Design review of a nanobody against translation initiation factor 2 subunit beta

The starting design was a 115-residue nanobody (VHH) modelled against a loop and a neighbouring strand of translation initiation factor 2 subunit beta from a Candidatus Helarchaeota archaeon. All structures and outcomes here were predicted by computation, and no binding was measured.

Target sequence: MDDKAYEELLQRAMSKIPKKVFEHSRFKIPTIRLFFEGNKTSILNFKEIADLLNRNPQHIMKFFLRELATRGNYEGNRATFIGRFGQLTLKSLMKRYTDKFVLCQFCHKPETRIIKEGKFLYLQCQACGAKESVKAI

Starting nanobody: QVQLVESGGALVQPGGSLRLSCAASGFTLTSFLQRWYRQAPGKEREWVAGMMPDGSKTSYEDSVKGRFTISRDDARNTVYLQMNSLKPEDTAVYYCNVYKDTNYWGQGTQVTVSS

Here is the predicted structure of the unmutated complex.
């Protein structure tokens, strides 16, 4: 993924906020639905999770590919990875993504967006106004 | 080098109070977000409270709001967590954390709330 494609990915993540995820006092991610086929693992509800996080699926995908040290693609609402990865591994990885790129570092609320100012990326909280730098994937 | 040392964890009865301390060295707290986390047995570490680098705002996880207070003593370079009206579900190892681009953690201090 080149820098321009990555930048566009982040801009689209800024524009989505699903109201149903944020209507309650506690933020919850749905159980990951797995499907195995040969030496491949698919997350069947990947788009649903991305929509709930209000993040571009390709941004989440880039993080997963790096952390799993594998190849894969996002297509047809699902993410597919080369290798067999269990529920606990993928759940842990999704939590790590959320902690780094979704939850406000100050108030821990998920109503955030990623913004670019010059060469730097920030996680901006819409609930409390905090703005903290974030590393690119 | 950044170092955080927690203290003050103890066994207390339900309804009791406890004050945790986190002494910071190798840096000044006002450059970092200050946070408290906790980890109960068999659970993942969870965020409890936070304070802005300048101390202007504090934030709390819903289950501790009104019972826990994060504060700071700049002269001692120390962060505190005052815990009141303690409940058995508050039993956990409590960790001090500071954040600026990356996390820095203390070793943790055990709080046990039991009859």
């Amino acid at each position: 993924m080149d820098d321009k494609a990555y930048e566009e990915l982040l801009q689209r993540a800024m524009s989505k906020i699903p109201k149903k995820v944020f209507e309650h006092s506690r933020f919850k991610i749905p159980t990951i639905r797995l499907f195995f086929e040969g030496n491949k693992t698919s997350i069947l509800n990947f788009k649903e999770i991305a929509d709930l996080l209000n993040r571009n699926p390709q941004h989440i995908m880039k993080f997963f590919l790096r952390e799993l040290a594998t190849r894969g693609n996002y297509e047809g609402n699902r993410a597919t990875f080369i290798g067999r990865f269990g529920q606990l591994t993928l759940k842990s990885l999704m939590k790590r993504y959320t902690d780094k790129f979704v939850l406000c570092q100050f108030c821990h609320k998920p109503e955030t967006r990623i913004i670019k100012e010059g060469k730097f990326l920030y996680l901006q909280c819409q609930a409390c106004g905090a703005k903290e730098s974030v590393k690119a994937i | 080098q950044v170092q955080l040392v927690e203290s003050g964890g103890a066994l207390v009865q339900p309804g009791g109070s406890l004050r945790l301390s986190c002494a910071a060295s190798g840096f000044t707290l006002t450059s970092f977000l200050q946070r408290w986390y906790r980890q109960a047995p068999g659970k993942e570490r969870e965020w409890v409270a936070g304070m802005m680098p300048d101390g202007s705002k504090t934030s709390y996880e819903d289950s501790v709001k009104g019972r826990f207070t994060i504060s700071r003593d700049d002269a001692r370079n120390t962060v505190y967590l005052q815990m009141n009206s303690l409940k058995p579900e508050d039993t956990a190892v409590y960790y001090c954390n500071v954040y600026k681009d990356t996390n820095y953690w203390g070793q943790g201090t055990q709080v046990t709330v039991s009859s």

Residues are numbered sequentially along each chain, not by an antibody scheme. The nanobody gathered around the target loop from Q105 to H108. Binder L33, R35 and Y99 met target Q105, while binder L33, M52, K57 and S59 surrounded target F106. In the binder framework, W47 lay against target C107 and H108, and E44 formed a salt bridge with K95 on a target helix. Along the strand, binder L33 reached target E132 and binder D101 hydrogen-bonded to target S133. This design served as the initial lead.

The first variant, Y99L, replaced a CDR3 tyrosine that rested against target Q105. The predicted stability of the complex was essentially unchanged, and the replacement was not kept. Leucine still met Q105, although binder L33 lost contact with target E132 and binder D101 lost its hydrogen bond to target S133. An aromatic ring therefore seemed dispensable here.

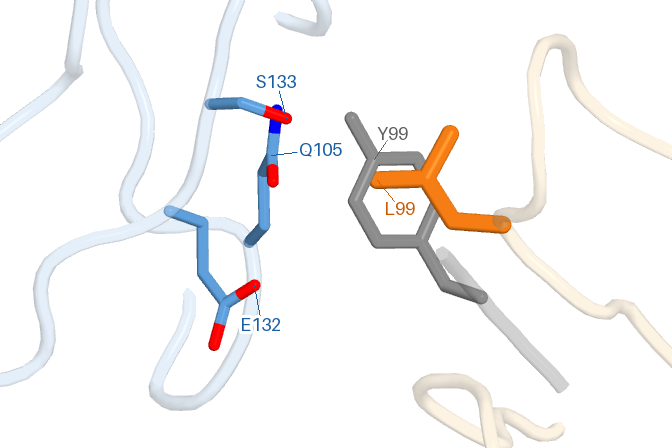
Y99L is shown with the old side chain in gray, the new one in orange and target Q105, E132 and S133 in blue. These views use one predicted model apiece and draw its polar contacts as dashes; the discussion ignores those that don't recur across predictions.

G50Y put a tyrosine in CDR2, where glycine had only grazed target F106. By the model, this variant was far less likely to bind, and it was dropped. No reliable bound arrangement emerged. The glycine may have mattered for the room it left the target loop, which a ring would fill.

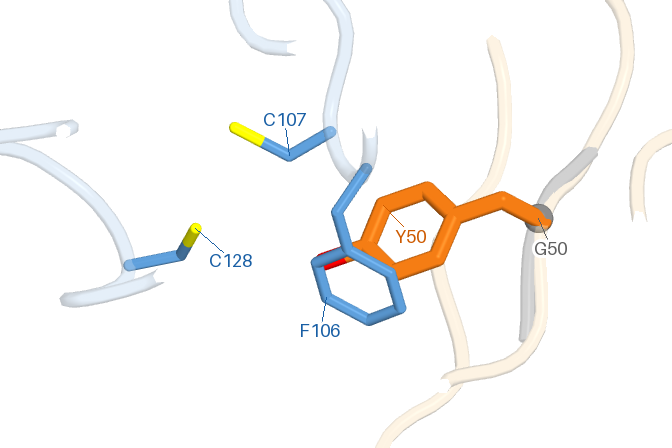
G50Y is overlaid on the earlier design's pose beside target F106, C107 and C128.

In S59M, methionine replaced a CDR2 serine that hydrogen-bonded to the backbone of target F106 and lay against F106 and C107. The change was predicted to destabilize the complex severely, so serine stayed. The model could not place the variant with confidence. Losing the hydroxyl and adding bulk beside the target backbone were both plausible causes.

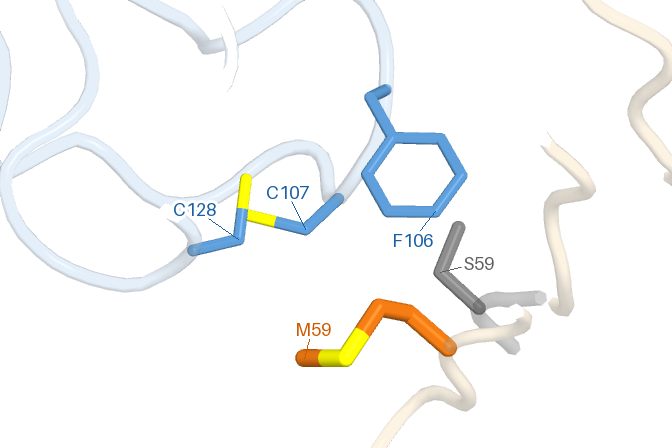
S59M appears with target F106, C107 and C128.

L33Y altered the CDR1 leucine that touched target Q105, F106 and E132. Binding became much less likely in the model, and leucine was retained. There was no dependable pose to inspect, but a long, rigid tyrosine may not have fitted where leucine sat between the loop and the strand.

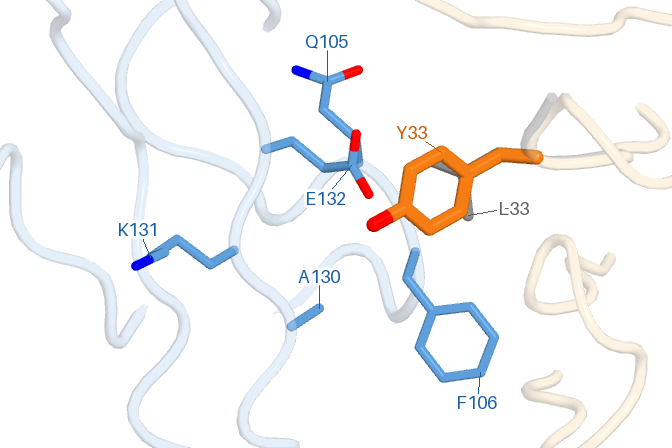
L33Y is superimposed on the earlier pose near target Q105, F106 and E132.

R35Q exchanged the CDR1 arginine that hydrogen-bonded to both the side chain and the backbone of target Q105. A large destabilization was predicted, and the variant was set aside. Its position on the target was uncertain. Glutamine can form hydrogen bonds but is shorter and neutral, which suggested a need for reach, positive charge or both.

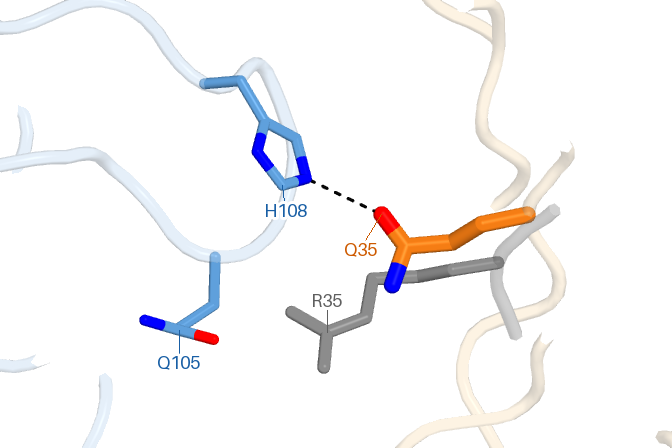
R35Q is drawn with target Q105 and H108.

D101S replaced the CDR3 aspartate that hydrogen-bonded to target S133. It was predicted to stabilize the complex and became the current lead. Serine kept the hydrogen bond, so the contacts alone did not explain the gain. One possibility was that a small neutral hydroxyl served the same partner without the cost of stripping water from a carboxylate.

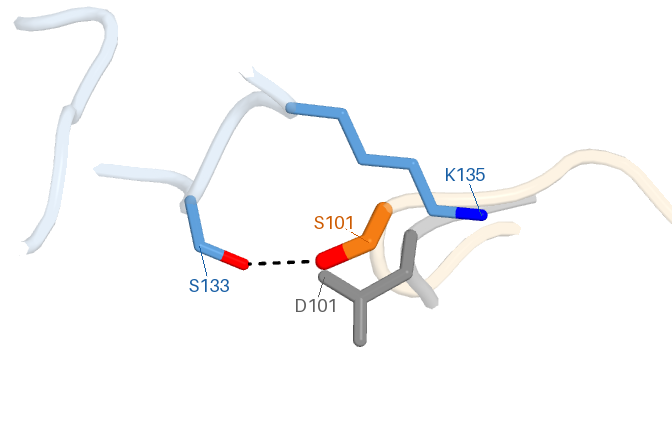
D101S is shown beside target S133 and K135.

On that new background, S101Y put tyrosine in place of the serine bonded to target S133. The model made this variant far less likely to bind, and serine remained. Tyrosine lay against target S133 and K135 but made no hydrogen bond. Its hydroxyl probably sat too far from the binder backbone to do the serine's job, and the ring may have been hard to accommodate.

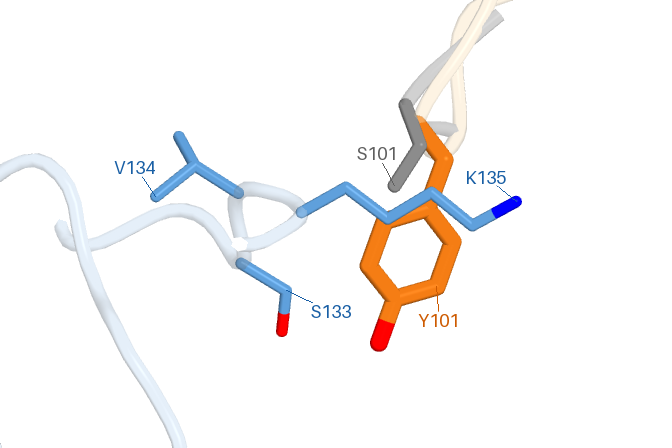
S101Y is seen with target S133, V134 and K135, the old binder laid onto the new pose.

L33Y was then tried in the presence of D101S, again replacing the leucine against target Q105, F106 and E132. It was predicted to destabilize the complex greatly and was discarded. As before, no trustworthy pose was found, suggesting that the change in CDR3 had done nothing to make room for this ring.

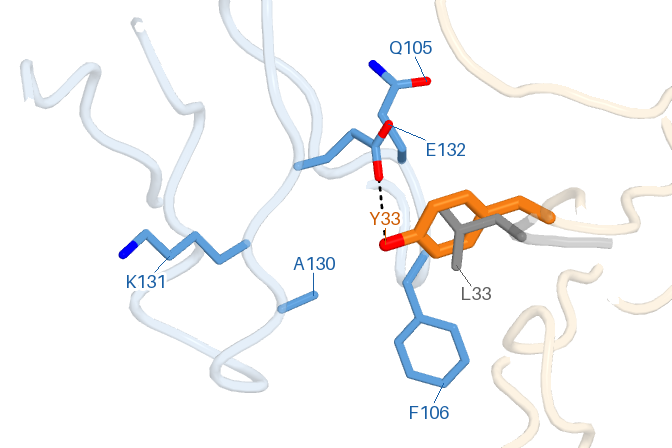
L33Y is pictured among target Q105, F106, A130, K131 and E132.

Y99Q placed a polar amide where the CDR3 tyrosine leaned on target Q105. The variant was much less likely to bind than the current lead, by the model, and was not pursued. Its binding geometry could not be established. Since leucine had been tolerated in the starting design, the position seemed to need a sizeable nonpolar surface that glutamine lacked.

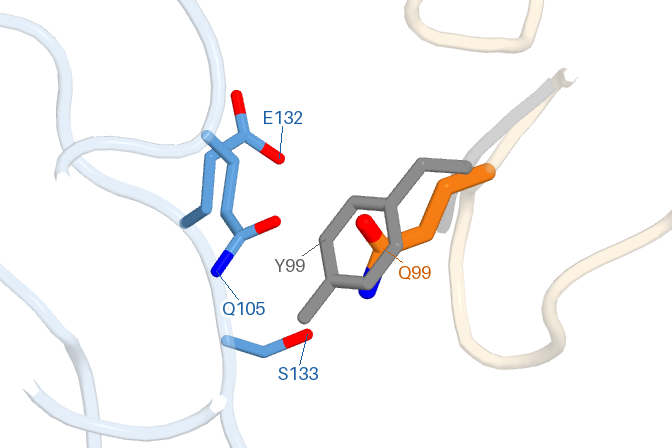
Y99Q is laid over the earlier pose with target Q105, E132 and S133.

T58S removed a methyl group from a CDR2 threonine that had only marginal contact with target F106. Predicted stability stayed about level, and the current lead kept threonine. Serine was just as peripheral, so the methyl group probably contributed little to the interface.

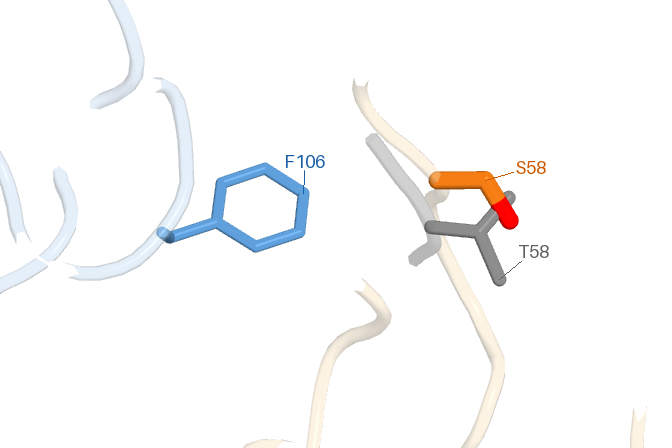
T58S is shown with target F106.

T102D introduced a negative charge at a CDR3 threonine that hydrogen-bonded to target K135. By the model, the variant was more likely to bind, and D101S/T102D became the current lead. Aspartate formed a salt bridge with K135. The gain likely came from giving the positively charged lysine an oppositely charged partner in place of a neutral hydroxyl.

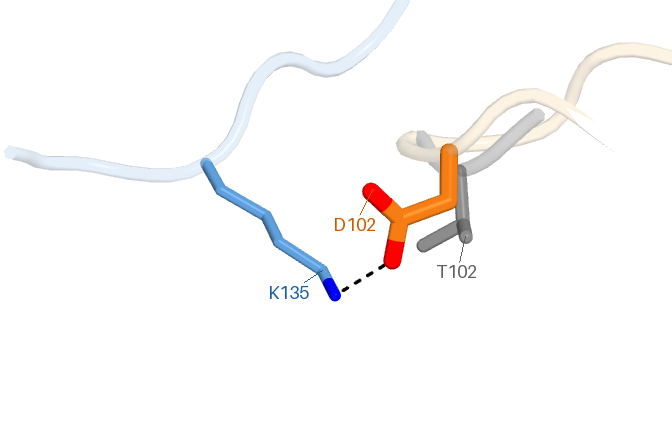
T102D is drawn next to target K135.

R35K substituted lysine for the CDR1 arginine bonded to the side chain and backbone of target Q105. The replacement was predicted to stabilize the complex, making R35K/D101S/T102D the current lead. Lysine retained the side-chain hydrogen bond but not the backbone one, and binder S59 no longer rested on target C107. Those losses did not account for the improvement. Lysine may have fitted more easily than the broad arginine head while preserving the charge and much of the reach that glutamine had given up.

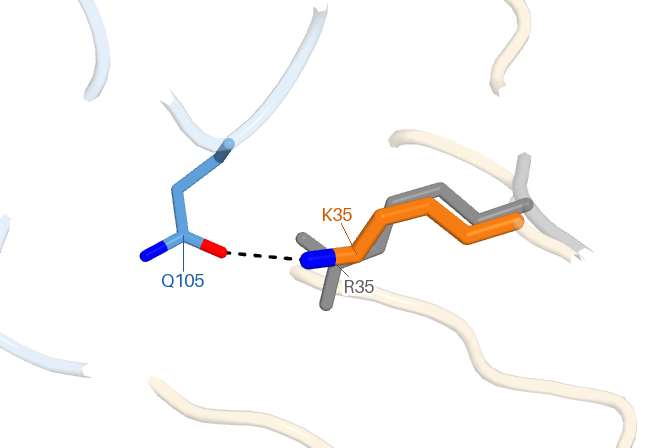
R35K appears alongside target Q105.

G50W brought tryptophan to the CDR2 glycine at the edge of target F106. The modelled likelihood of binding fell sharply, so glycine was kept. The variant had no convincing placement on the target. As with tyrosine, the simplest inference was that the ring occupied space the target loop needed.

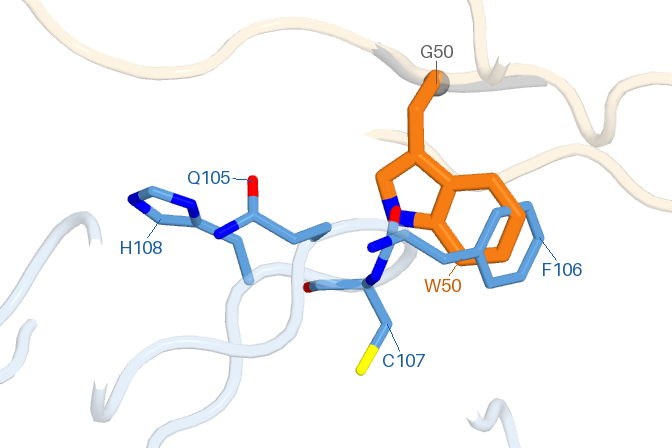
G50W is overlaid on the earlier pose with target Q105, F106, C107 and H108.

L33W exchanged the CDR1 leucine contacting target Q105, F106 and E132 for tryptophan. Strong destabilization was predicted, and the current lead stood. Tryptophan kept those partners, reached target A130 and hydrogen-bonded to E132, while binder Y99 also gained contact with E132. The richer contacts did not explain the result. Together with the tyrosine variants, it suggested that a large aromatic side chain strained the fit, whatever else it touched.

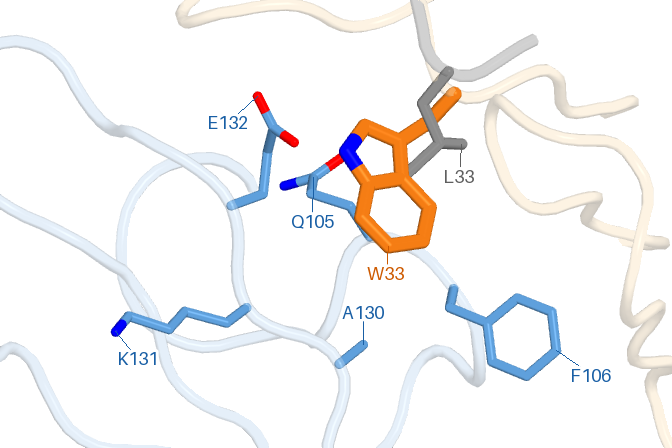
L33W is shown with target Q105, F106, A130, K131 and E132.

S101E placed glutamate at the CDR3 serine that hydrogen-bonded to target S133. The variant was about as likely to bind as the current lead, by the model, and was not adopted. Glutamate touched S133 without the hydrogen bond, while binder D102 gained a salt bridge with target K100. The two effects may have offset each other, and the result argued against a general penalty for negative charge at this position.

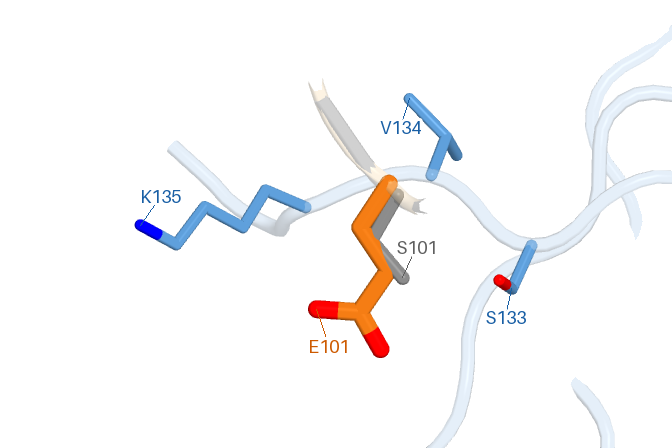
S101E is viewed with target S133, V134 and K135.

G50L gave a branched aliphatic side chain to the CDR2 glycine that skimmed target F106. It was predicted to destabilize the complex heavily and was rejected. The model again settled on no reliable pose. Because leucine fared like tyrosine and tryptophan, bulk seemed a likelier cause than aromaticity, though a need for glycine's backbone flexibility could not be excluded.

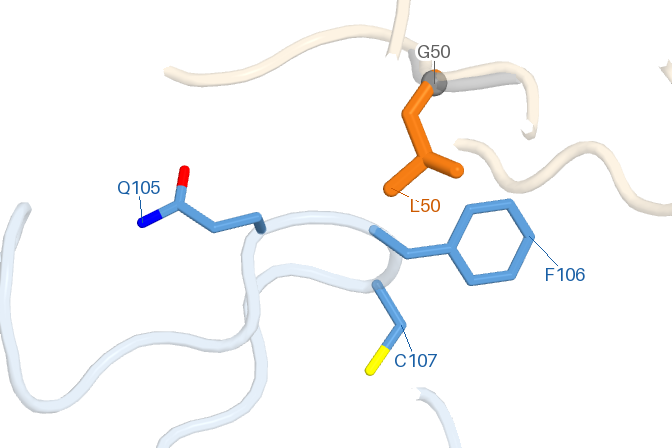
G50L is superimposed on the earlier pose beside target Q105, F106 and C107.

D102E lengthened the CDR3 aspartate, which in the current lead's model touched target K135 without the earlier salt bridge. No appreciable change in stability was predicted, and aspartate stayed. Glutamate both lay against K135 and formed a salt bridge with it. Either acid appeared to suit the flexible lysine, so nearby negative charge may have mattered more than exact geometry.

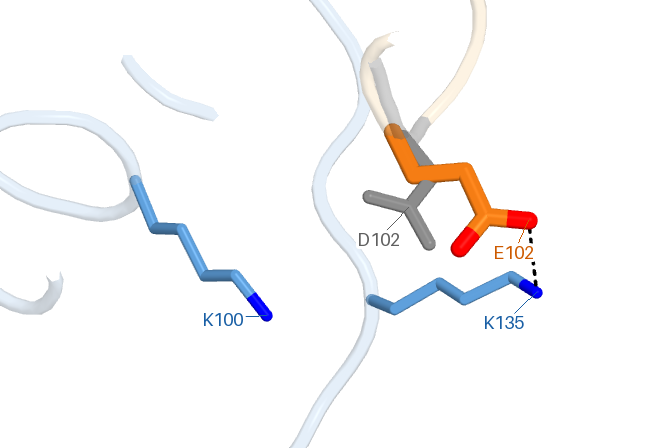
D102E is drawn with target K100 and K135.

Y99T replaced the CDR3 tyrosine, which in the current lead rested on target Q105 and also hydrogen-bonded to the backbone of target S133. The model rated binding far less likely, and tyrosine was retained. Threonine scarcely reached Q105, and binder S101 lost its hydrogen bond to S133, although binder S59 regained contact with target C107. Threonine was probably too small to supply the nonpolar surface that tyrosine or leucine offered.

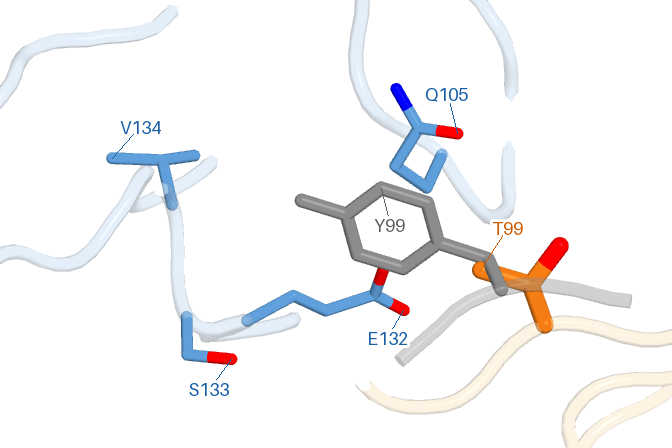
Y99T is shown near target Q105, E132, S133 and V134.

The best design overall was R35K/D101S/T102D. By the model, it was far more likely to bind than the starting nanobody, although confidence in its predicted interface was only moderate.

Final nanobody: QVQLVESGGALVQPGGSLRLSCAASGFTLTSFLQKWYRQAPGKEREWVAGMMPDGSKTSYEDSVKGRFTISRDDARNTVYLQMNSLKPEDTAVYYCNVYKSDNYWGQGTQVTVSS

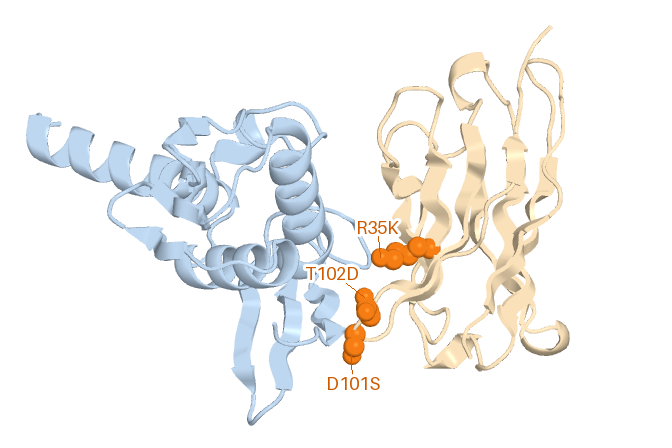
The whole final complex is shown with the target in pale blue, the binder in pale orange and the side chains changed by R35K/D101S/T102D as orange spheres.

The predictions favored a binder that fitted closely around the target's Q105 to H108 loop without crowding it. On the binder, that meant leucine at 33, glycine at 50 and serine at 59, whose hydroxyl could meet the backbone of target F106. Target Q105 was best served by lysine at binder position 35 and a substantial hydrophobic side chain at 99, either tyrosine or, in the starting background, leucine. Binder E44, W47, M52 and K57 also carried the interface but were never varied, while position 58 accepted serine as readily as threonine.

In CDR3, the predictions favored serine at 101 facing target S133, with glutamate a comparable option, and either acidic residue at 102 facing target K135. They disfavored large aromatic rings at binder positions 33 and 101, bulky residues at 50, methionine at 59, glutamine at 35, and glutamine or threonine at 99. Every predicted gain came from a modest adjustment to an existing polar contact, and extra contacts alone were a poor guide to a better design.